# Reading a nanobody interface on a DCL family protein

The target, a DCL family protein from Actinomycetes: MKYTVGGMRFETAKAVSDYARIVLHRSVPGFALEGEDAAFVADLFSHHPEARRKAGIGIAFFYVGVMPSWGTRNFLVCRTDGTYDNFSIKKCIASMATDPEA

The starting nanobody: QVQLQESGGGLVQAGGSLRLSCAASGSLGGMGLMGWYRQAPGKQRELLASISSGGTTYYADSVKDRFTISRDNAKNTVYLQINSLKPEDTAVYYCNSMVLGRGPGPYKYWGQGTQVTVSS

Modelled complex:
């Protein structure tokens, strides 16, 4: 099955996951994603089962944060009111596999 | 650390306009979102408008046809043009900045506020 995310094509869900990990690790923590990386992450986010709840009042931008407890990088969404939430790219990709029309 | 300095408030007659400014200084790293809030006596502070570093804007329904937010990244300044002012717009207007850091969430900074008073 082929995947289109942010205007990019991928042959497998693993290829999407591998690229997301590259974006995650090349992003500077504390800066909003821009350009193609922003488009890729935004499209991934739109497939999340809880995307509507996590978008809240509206999406301002996506970014990467470092969790102090574990030192791990996560994608986060900042809403237009300055609140934020994290989200799982694994859930986004899993949702794409069951509903390819998105 | 970020300092925010608001200006442009004052007394204006109904139907008038003001342009509020908020200049940011200090450690301005990843300033992802800037916004304007207001608080009238006895009411909760409400979000009026916000603008991201990439230019994405939000407006509250109560003001979306009268207020315009804009941003000058070279000057690290955000503006709020407030038109067709009504007495119910009387409030202290606050600038807010969300600065991204190394942690999971943004750091919030507030200005001191600028009074807008609209006479009938």

The site spans target strands carrying Phe61, Tyr63, Val66 and Tyr84, plus loops around Gly30 and Thr80. The nanobody's third binding loop, CDR3, lies across the strands, while CDR1 and CDR2 approach target Thr80. Numbering is sequential along each chain and follows no antibody scheme.

All structures and binding effects here are computed rather than measured. Each mutant is made from, and compared with, the best design so far, called the parent.

## 1. L33R

Let's talk about L33R: it is predicted to hurt binding. In the parent, CDR1 Leu33 rests against target Thr80, but the mutant has no reliable bound pose. A long, charged arginine may fit poorly where a compact nonpolar side chain sits. Leucine stays.

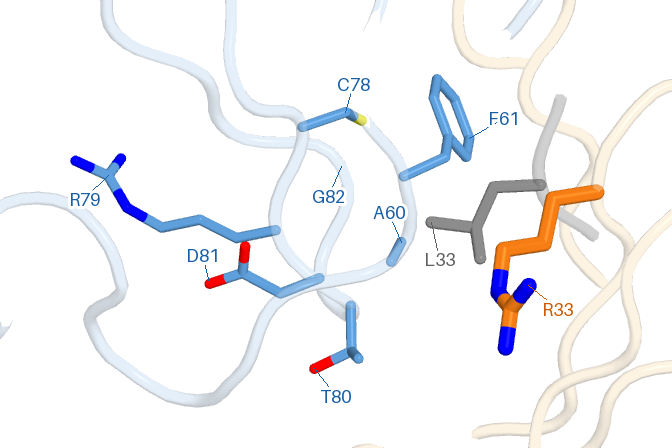
L33R near target Thr80 and Asp81, with the old side chain gray, the new one orange and target residues blue. These views use one predicted model apiece and draw its polar contacts as dashes; a bond that most other predictions lack is treated as absent in the text.

## 2. P106M

With P106M, predicted affinity increases. CDR3 Pro106 lies against target Tyr84, whereas methionine reaches target Cys78 and Gly82. Nearby, binder Pro104 gains contact with target Leu76. The flexible, nonpolar methionine may help the loop settle onto this surface. This mutant becomes the parent.

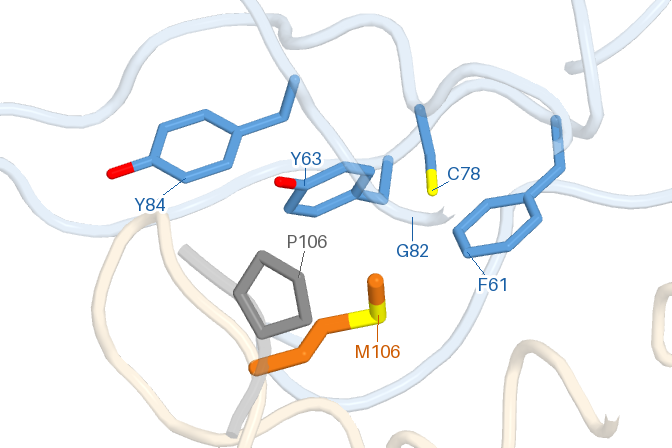
P106M beside target Cys78, Gly82 and Tyr84.

## 3. R102G

If R102G is made, binding is expected to be far poorer. CDR3 Arg102 leans on target Val66 and shares a backbone hydrogen bond with it; the mutant cannot be placed with confidence. Glycine could make that bond too, so lost packing or added flexibility is the likelier cause. Arginine stays.

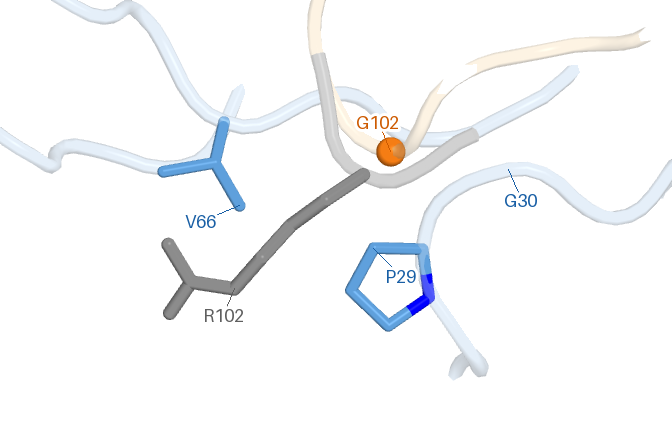
R102G with target Pro29, Gly30 and Val66.

## 4. S50H/S53L/L100N/P104I

The S50H/S53L/L100N/P104I mutant's predicted engagement with the target fades sharply. In the parent's CDR2, Ser50 hydrogen-bonds to the backbone of target Thr80, and Ser53 grazes target Ala32. In CDR3, Leu100 nestles among target Gly30, Phe31, Phe61 and Tyr63, while Pro104 meets target Met67, Pro68, Leu76 and Tyr84.

No dependable pose emerges. Polar asparagine seems ill suited to an aromatic patch, but the edits cannot be judged separately here. None is kept.

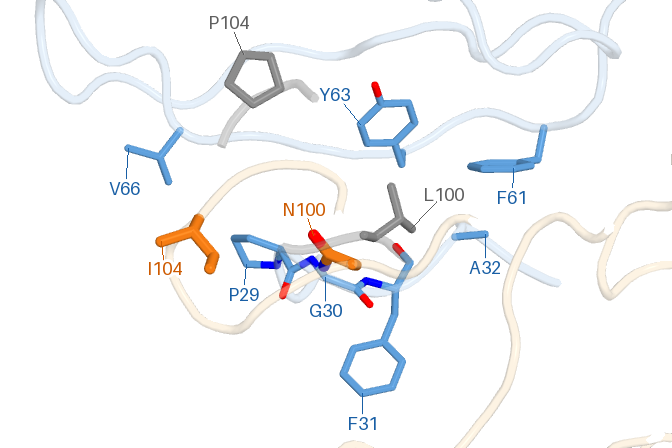
P104I and L100N overlaid on the parent's pose, near target Phe31, Phe61 and Tyr63.

## 5. G103S

As for G103S, modelled binding suffers. CDR3 Gly103 brushes target Tyr63, Gly65 and Val66, while serine brushes only Val66. The hydrogen bond to target Tyr63 moves from the backbone of binder Pro104 to that of Gly105. This suggests a reshaped loop, perhaps because glycine allows backbone angles that serine disfavors. The parent stands.

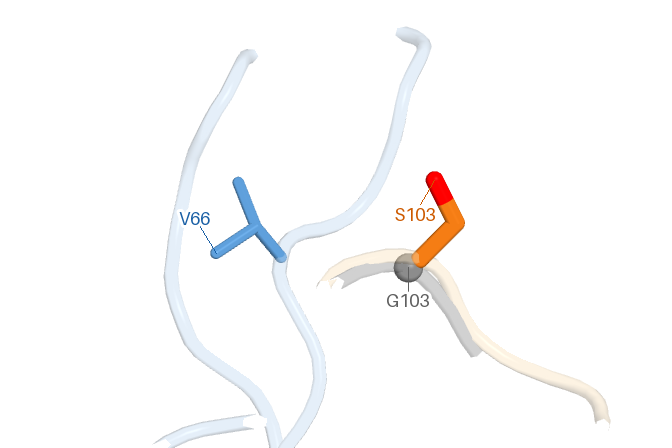
G103S next to target Val66.

## 6. S50M

Consider S50M: it is predicted to hurt binding badly. Methionine lacks the hydroxyl that binder Ser50 offers to the backbone of target Thr80, and it needs more room. Either difference could explain why the mutant finds no convincing position on the target. Serine is retained.

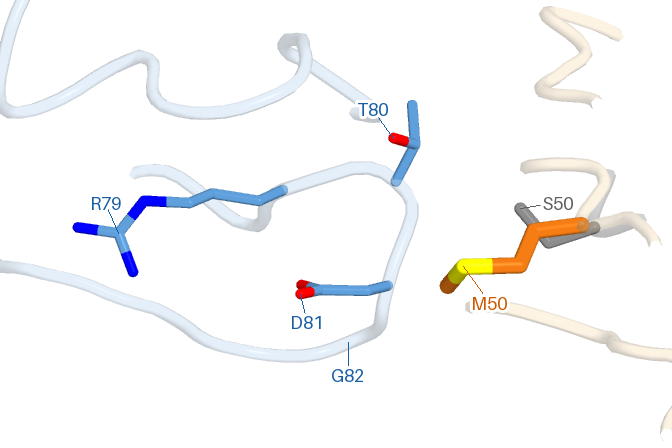
S50M overlaid on the parent's pose, beside target Arg79 through Gly82.

## 7. G32I/S52T/M98Y/L100Q

In the event of G32I/S52T/M98Y/L100Q, affinity is expected to decrease steeply. In the parent, CDR1 Gly32 skims target Phe61, CDR2 Ser52 meets target Ala60, and CDR3 Met98 covers target Gly82. All three grow bulkier or more branched while binder Leu100 turns polar. The resulting pose is uncertain, and this mutant alone cannot separate crowding from polarity. The edits are dropped.

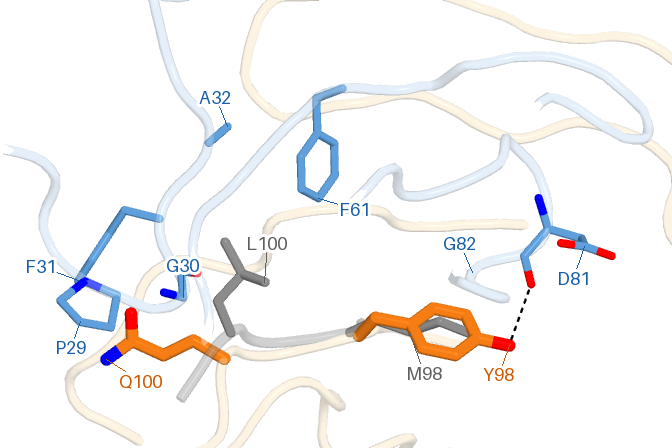
L100Q and M98Y with target Phe31, Phe61 and Gly82.

## 8. L100Q

If L100Q is made alone, predicted binding is far poorer, with no trustworthy pose. Glutamine brings a polar amide to target Phe31, Phe61 and Tyr63, where it would probably shed water without gaining good hydrogen bonds. This edit suffices for a large loss, though that does not show its companions in mutant 7 to be harmless. Leucine stays.

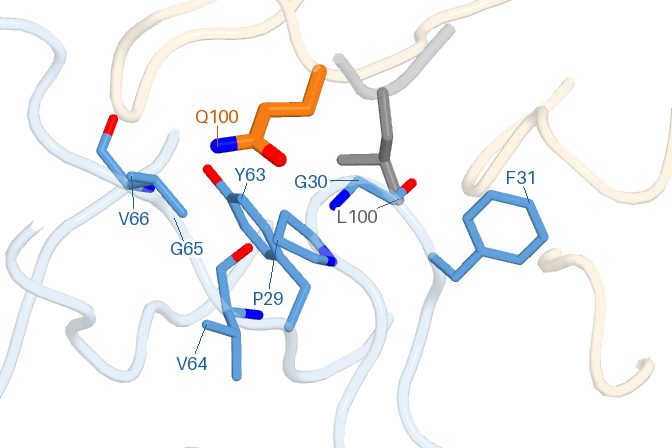
L100Q near target Gly30, Phe31 and Tyr63.

## 9. L33Q/M98K/L100W/G101S

With L33Q/M98K/L100W/G101S, modelled engagement fades greatly. The parent's Leu33 and Met98 offer nonpolar side chains near target Gly82, and its Gly101 bonds backbone to backbone with target Gly30. The mutant's placement is unresolved. Tryptophan may be too large for binder Leu100's niche, but the added polarity or the lost glycine could equally be responsible. The parent is unchanged.

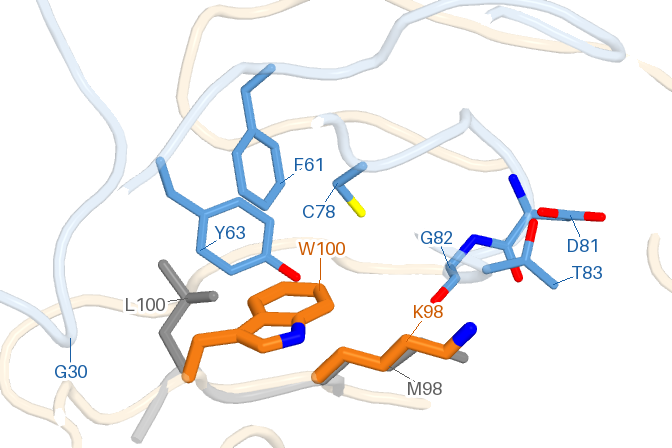
L100W and M98K overlaid on the parent's pose, near target Phe61, Tyr63 and Gly82.

## 10. P104K

On the matter of P104K, predicted binding suffers heavily. Binder Pro104 fits its ring against target Met67, Pro68, Leu76 and Tyr84, and its backbone accepts a hydrogen bond from target Tyr63. Lysine yields no clear bound arrangement, plausibly because it removes both the nonpolar ring and its restraint on the loop. Proline stays.

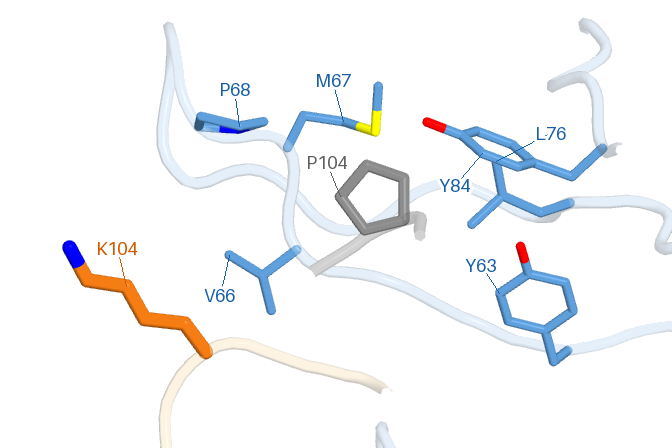
P104K overlaid on the parent's pose, among target Met67, Pro68, Leu76 and Tyr84.

## 11. P104T

Let's turn to P104T: it is also predicted to hurt binding severely, leaving the pose in doubt. Threonine is small and neutral, so lysine's length and charge cannot explain both results. The patch around target Met67 and Leu76 appears to favor proline's particular shape and rigidity. The edit is discarded.

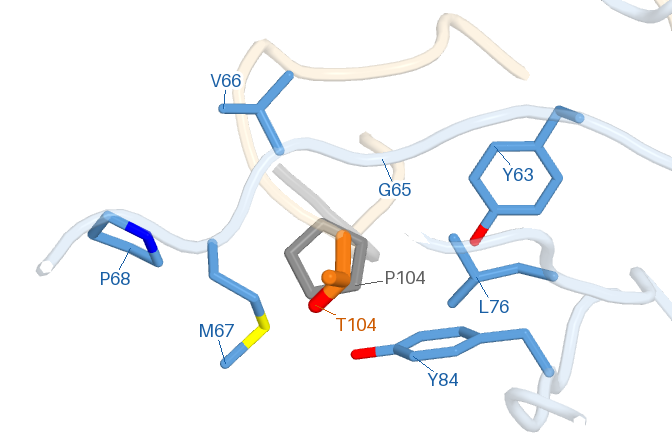
P104T with target Tyr63, Met67, Pro68 and Leu76.

## 12. G30S/T56V/G105E/M106P

Given G30S/T56V/G105E/M106P, computed affinity increases. Binder Gly30, in CDR1, only skirts the target, whereas Ser30 hydrogen-bonds to the backbone of target Gly30 and presses against target Phe31. In CDR2, Val56 touches target Ala60 more lightly than threonine does.

In CDR3, Glu105 turns a glancing contact with target Tyr84 into a fuller one, perhaps through its methylene groups. The restored Pro106 returns to that ring, giving up methionine's contacts with target Cys78 and Gly82, while binder Pro104 leaves the ring. No single edit can take the credit, and the reversal at 106 need not be helpful in itself. All four pass into the new parent.

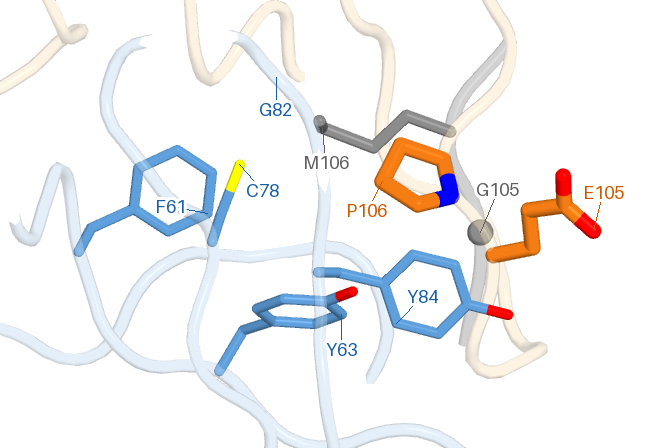
M106P and G105E beside target Cys78, Gly82 and Tyr84.

## 13. S30T/L33F/S50E/G101L

If S30T/L33F/S50E/G101L is made, binding is expected to be much poorer. The parent's Ser30 and Gly101 both hydrogen-bond to target Gly30, while its Leu33 and Ser50 hold target Thr80. Every replacement is larger, and no credible pose results. Crowding is plausible, as is repulsion between binder Glu50 and target Asp81, but neither is isolated. Nothing carries forward.

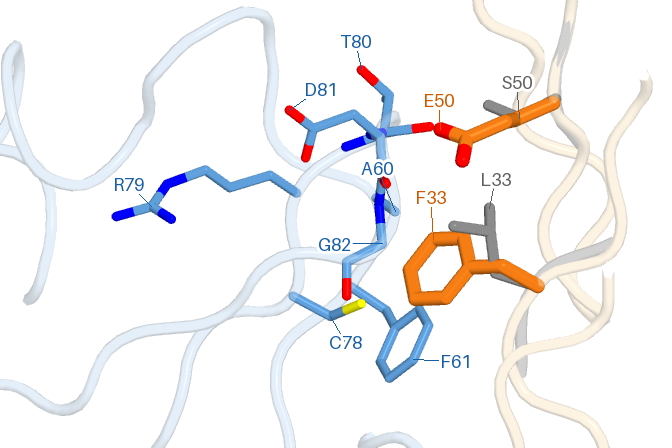
L33F and S50E overlaid on the parent's pose, near target Thr80 and Asp81.

## 14. G32S/Y58Q/G101R/E105L

The G32S/Y58Q/G101R/E105L mutant's predicted engagement falls away sharply. CDR2 Tyr58 loses the ring that lies against target Ile57 and Thr80. Binder Gly32 and Gly101 gain side chains near target Phe61 and Gly30, and leucine replaces the glutamate beside target Tyr84. Without a reliable pose, the contacts cannot say which change matters. The parent stands.

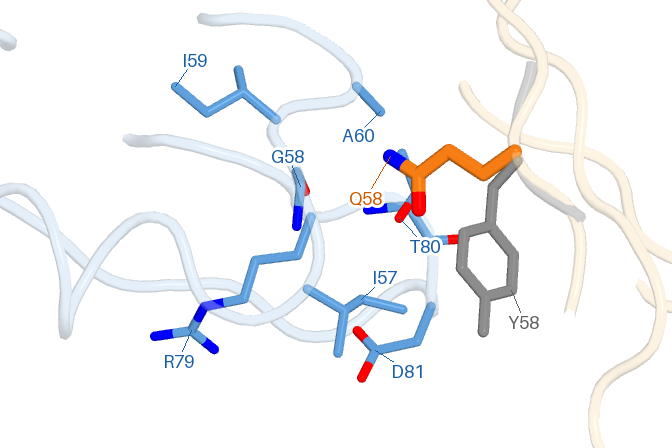
Y58Q overlaid on the parent's pose, beside target Ile57 and Thr80.

## 15. M98V

As for M98V, modelled binding improves. Binder Met98 sits against target Gly82, whereas the shorter valine only grazes target Cys78 and Gly82, and binder Lys108 now settles against that glycine. Valine favors extended backbones and may steady the base of CDR3 or leave room for the lysine. This mutant becomes the parent.

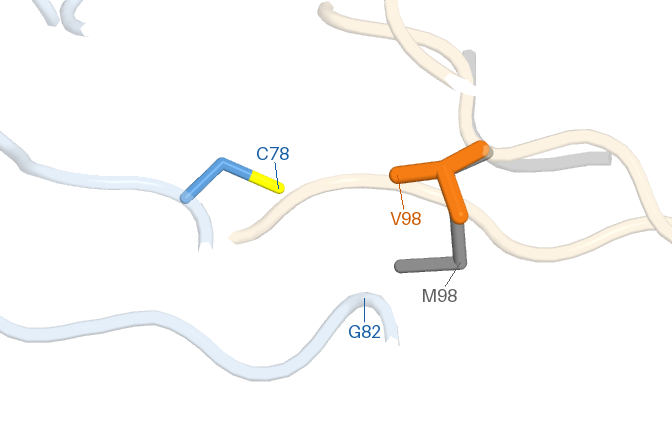
M98V with target Cys78 and Gly82.

## 16. G29S/M31I/G32A/T57I

Let's talk about G29S/M31I/G32A/T57I: it leaves predicted binding about the same. Binder position 29 trades a faint contact with target Gly30 for one with Phe31. Binder Ala32 meets target Phe61 more fully than glycine does, and binder Leu33 gains contact with target Ala60. Binder positions 31 and 57 make no lasting contact before or after. The added contacts bring no clear net benefit, so the parent is retained.

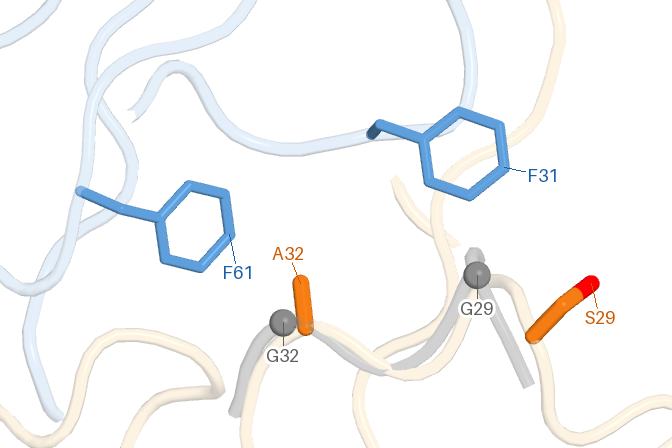
G32A and G29S near target Phe31 and Phe61.

## What this target wants

The best design is mutant 15: QVQLQESGGGLVQAGGSLRLSCAASGSLGSMGLMGWYRQAPGKQRELLASISSGGVTYYADSVKDRFTISRDNAKNTVYLQINSLKPEDTAVYYCNSVVLGRGPEPYKYWGQGTQVTVSS

It differs from the start by G30S/T56V/M98V/G105E and is predicted to bind far better, with a confidently modelled interface.

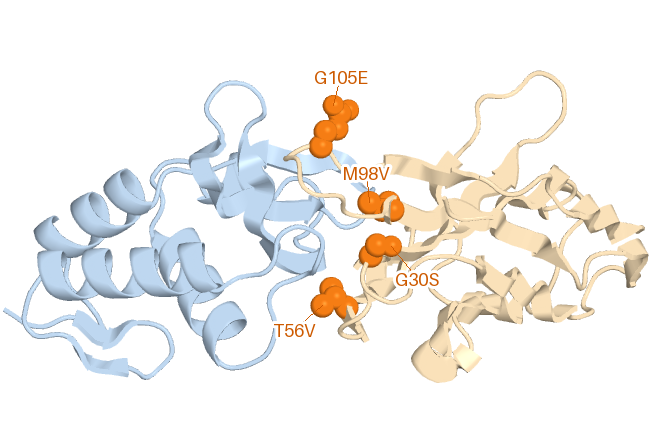
The final complex, with the target pale blue, the binder pale orange and side chains that differ from the start as orange spheres.

The predictions favor a CDR3 with leucine at 100 for the target's aromatic patch and proline at 104 for the surface formed by target Met67, Pro68 and Leu76. Between them, Gly101 and Arg102 supply backbone hydrogen bonds, and Gly103 seems to preserve the loop's shape. Compact valine is preferred to methionine at 98, with binder Lys108 meeting target Gly82. Binder Glu105 and Pro106 cover target Tyr84, although Glu105, Ser30 and Val56 are supported only as part of a group, and methionine also serves at 106 in an earlier parent.

Around target Thr80 and Asp81, the favored binder has a small hydrogen-bonding serine at 50, flanked by Leu33, Leu47 and aromatic Tyr58, with Ser52 against target Ala60. Single edits argue against arginine at binder position 33, methionine at 50, glutamine at 100, glycine at 102, serine at 103, and lysine or threonine at 104. Enlarging Gly101 also looks risky, though that evidence comes only from combined edits.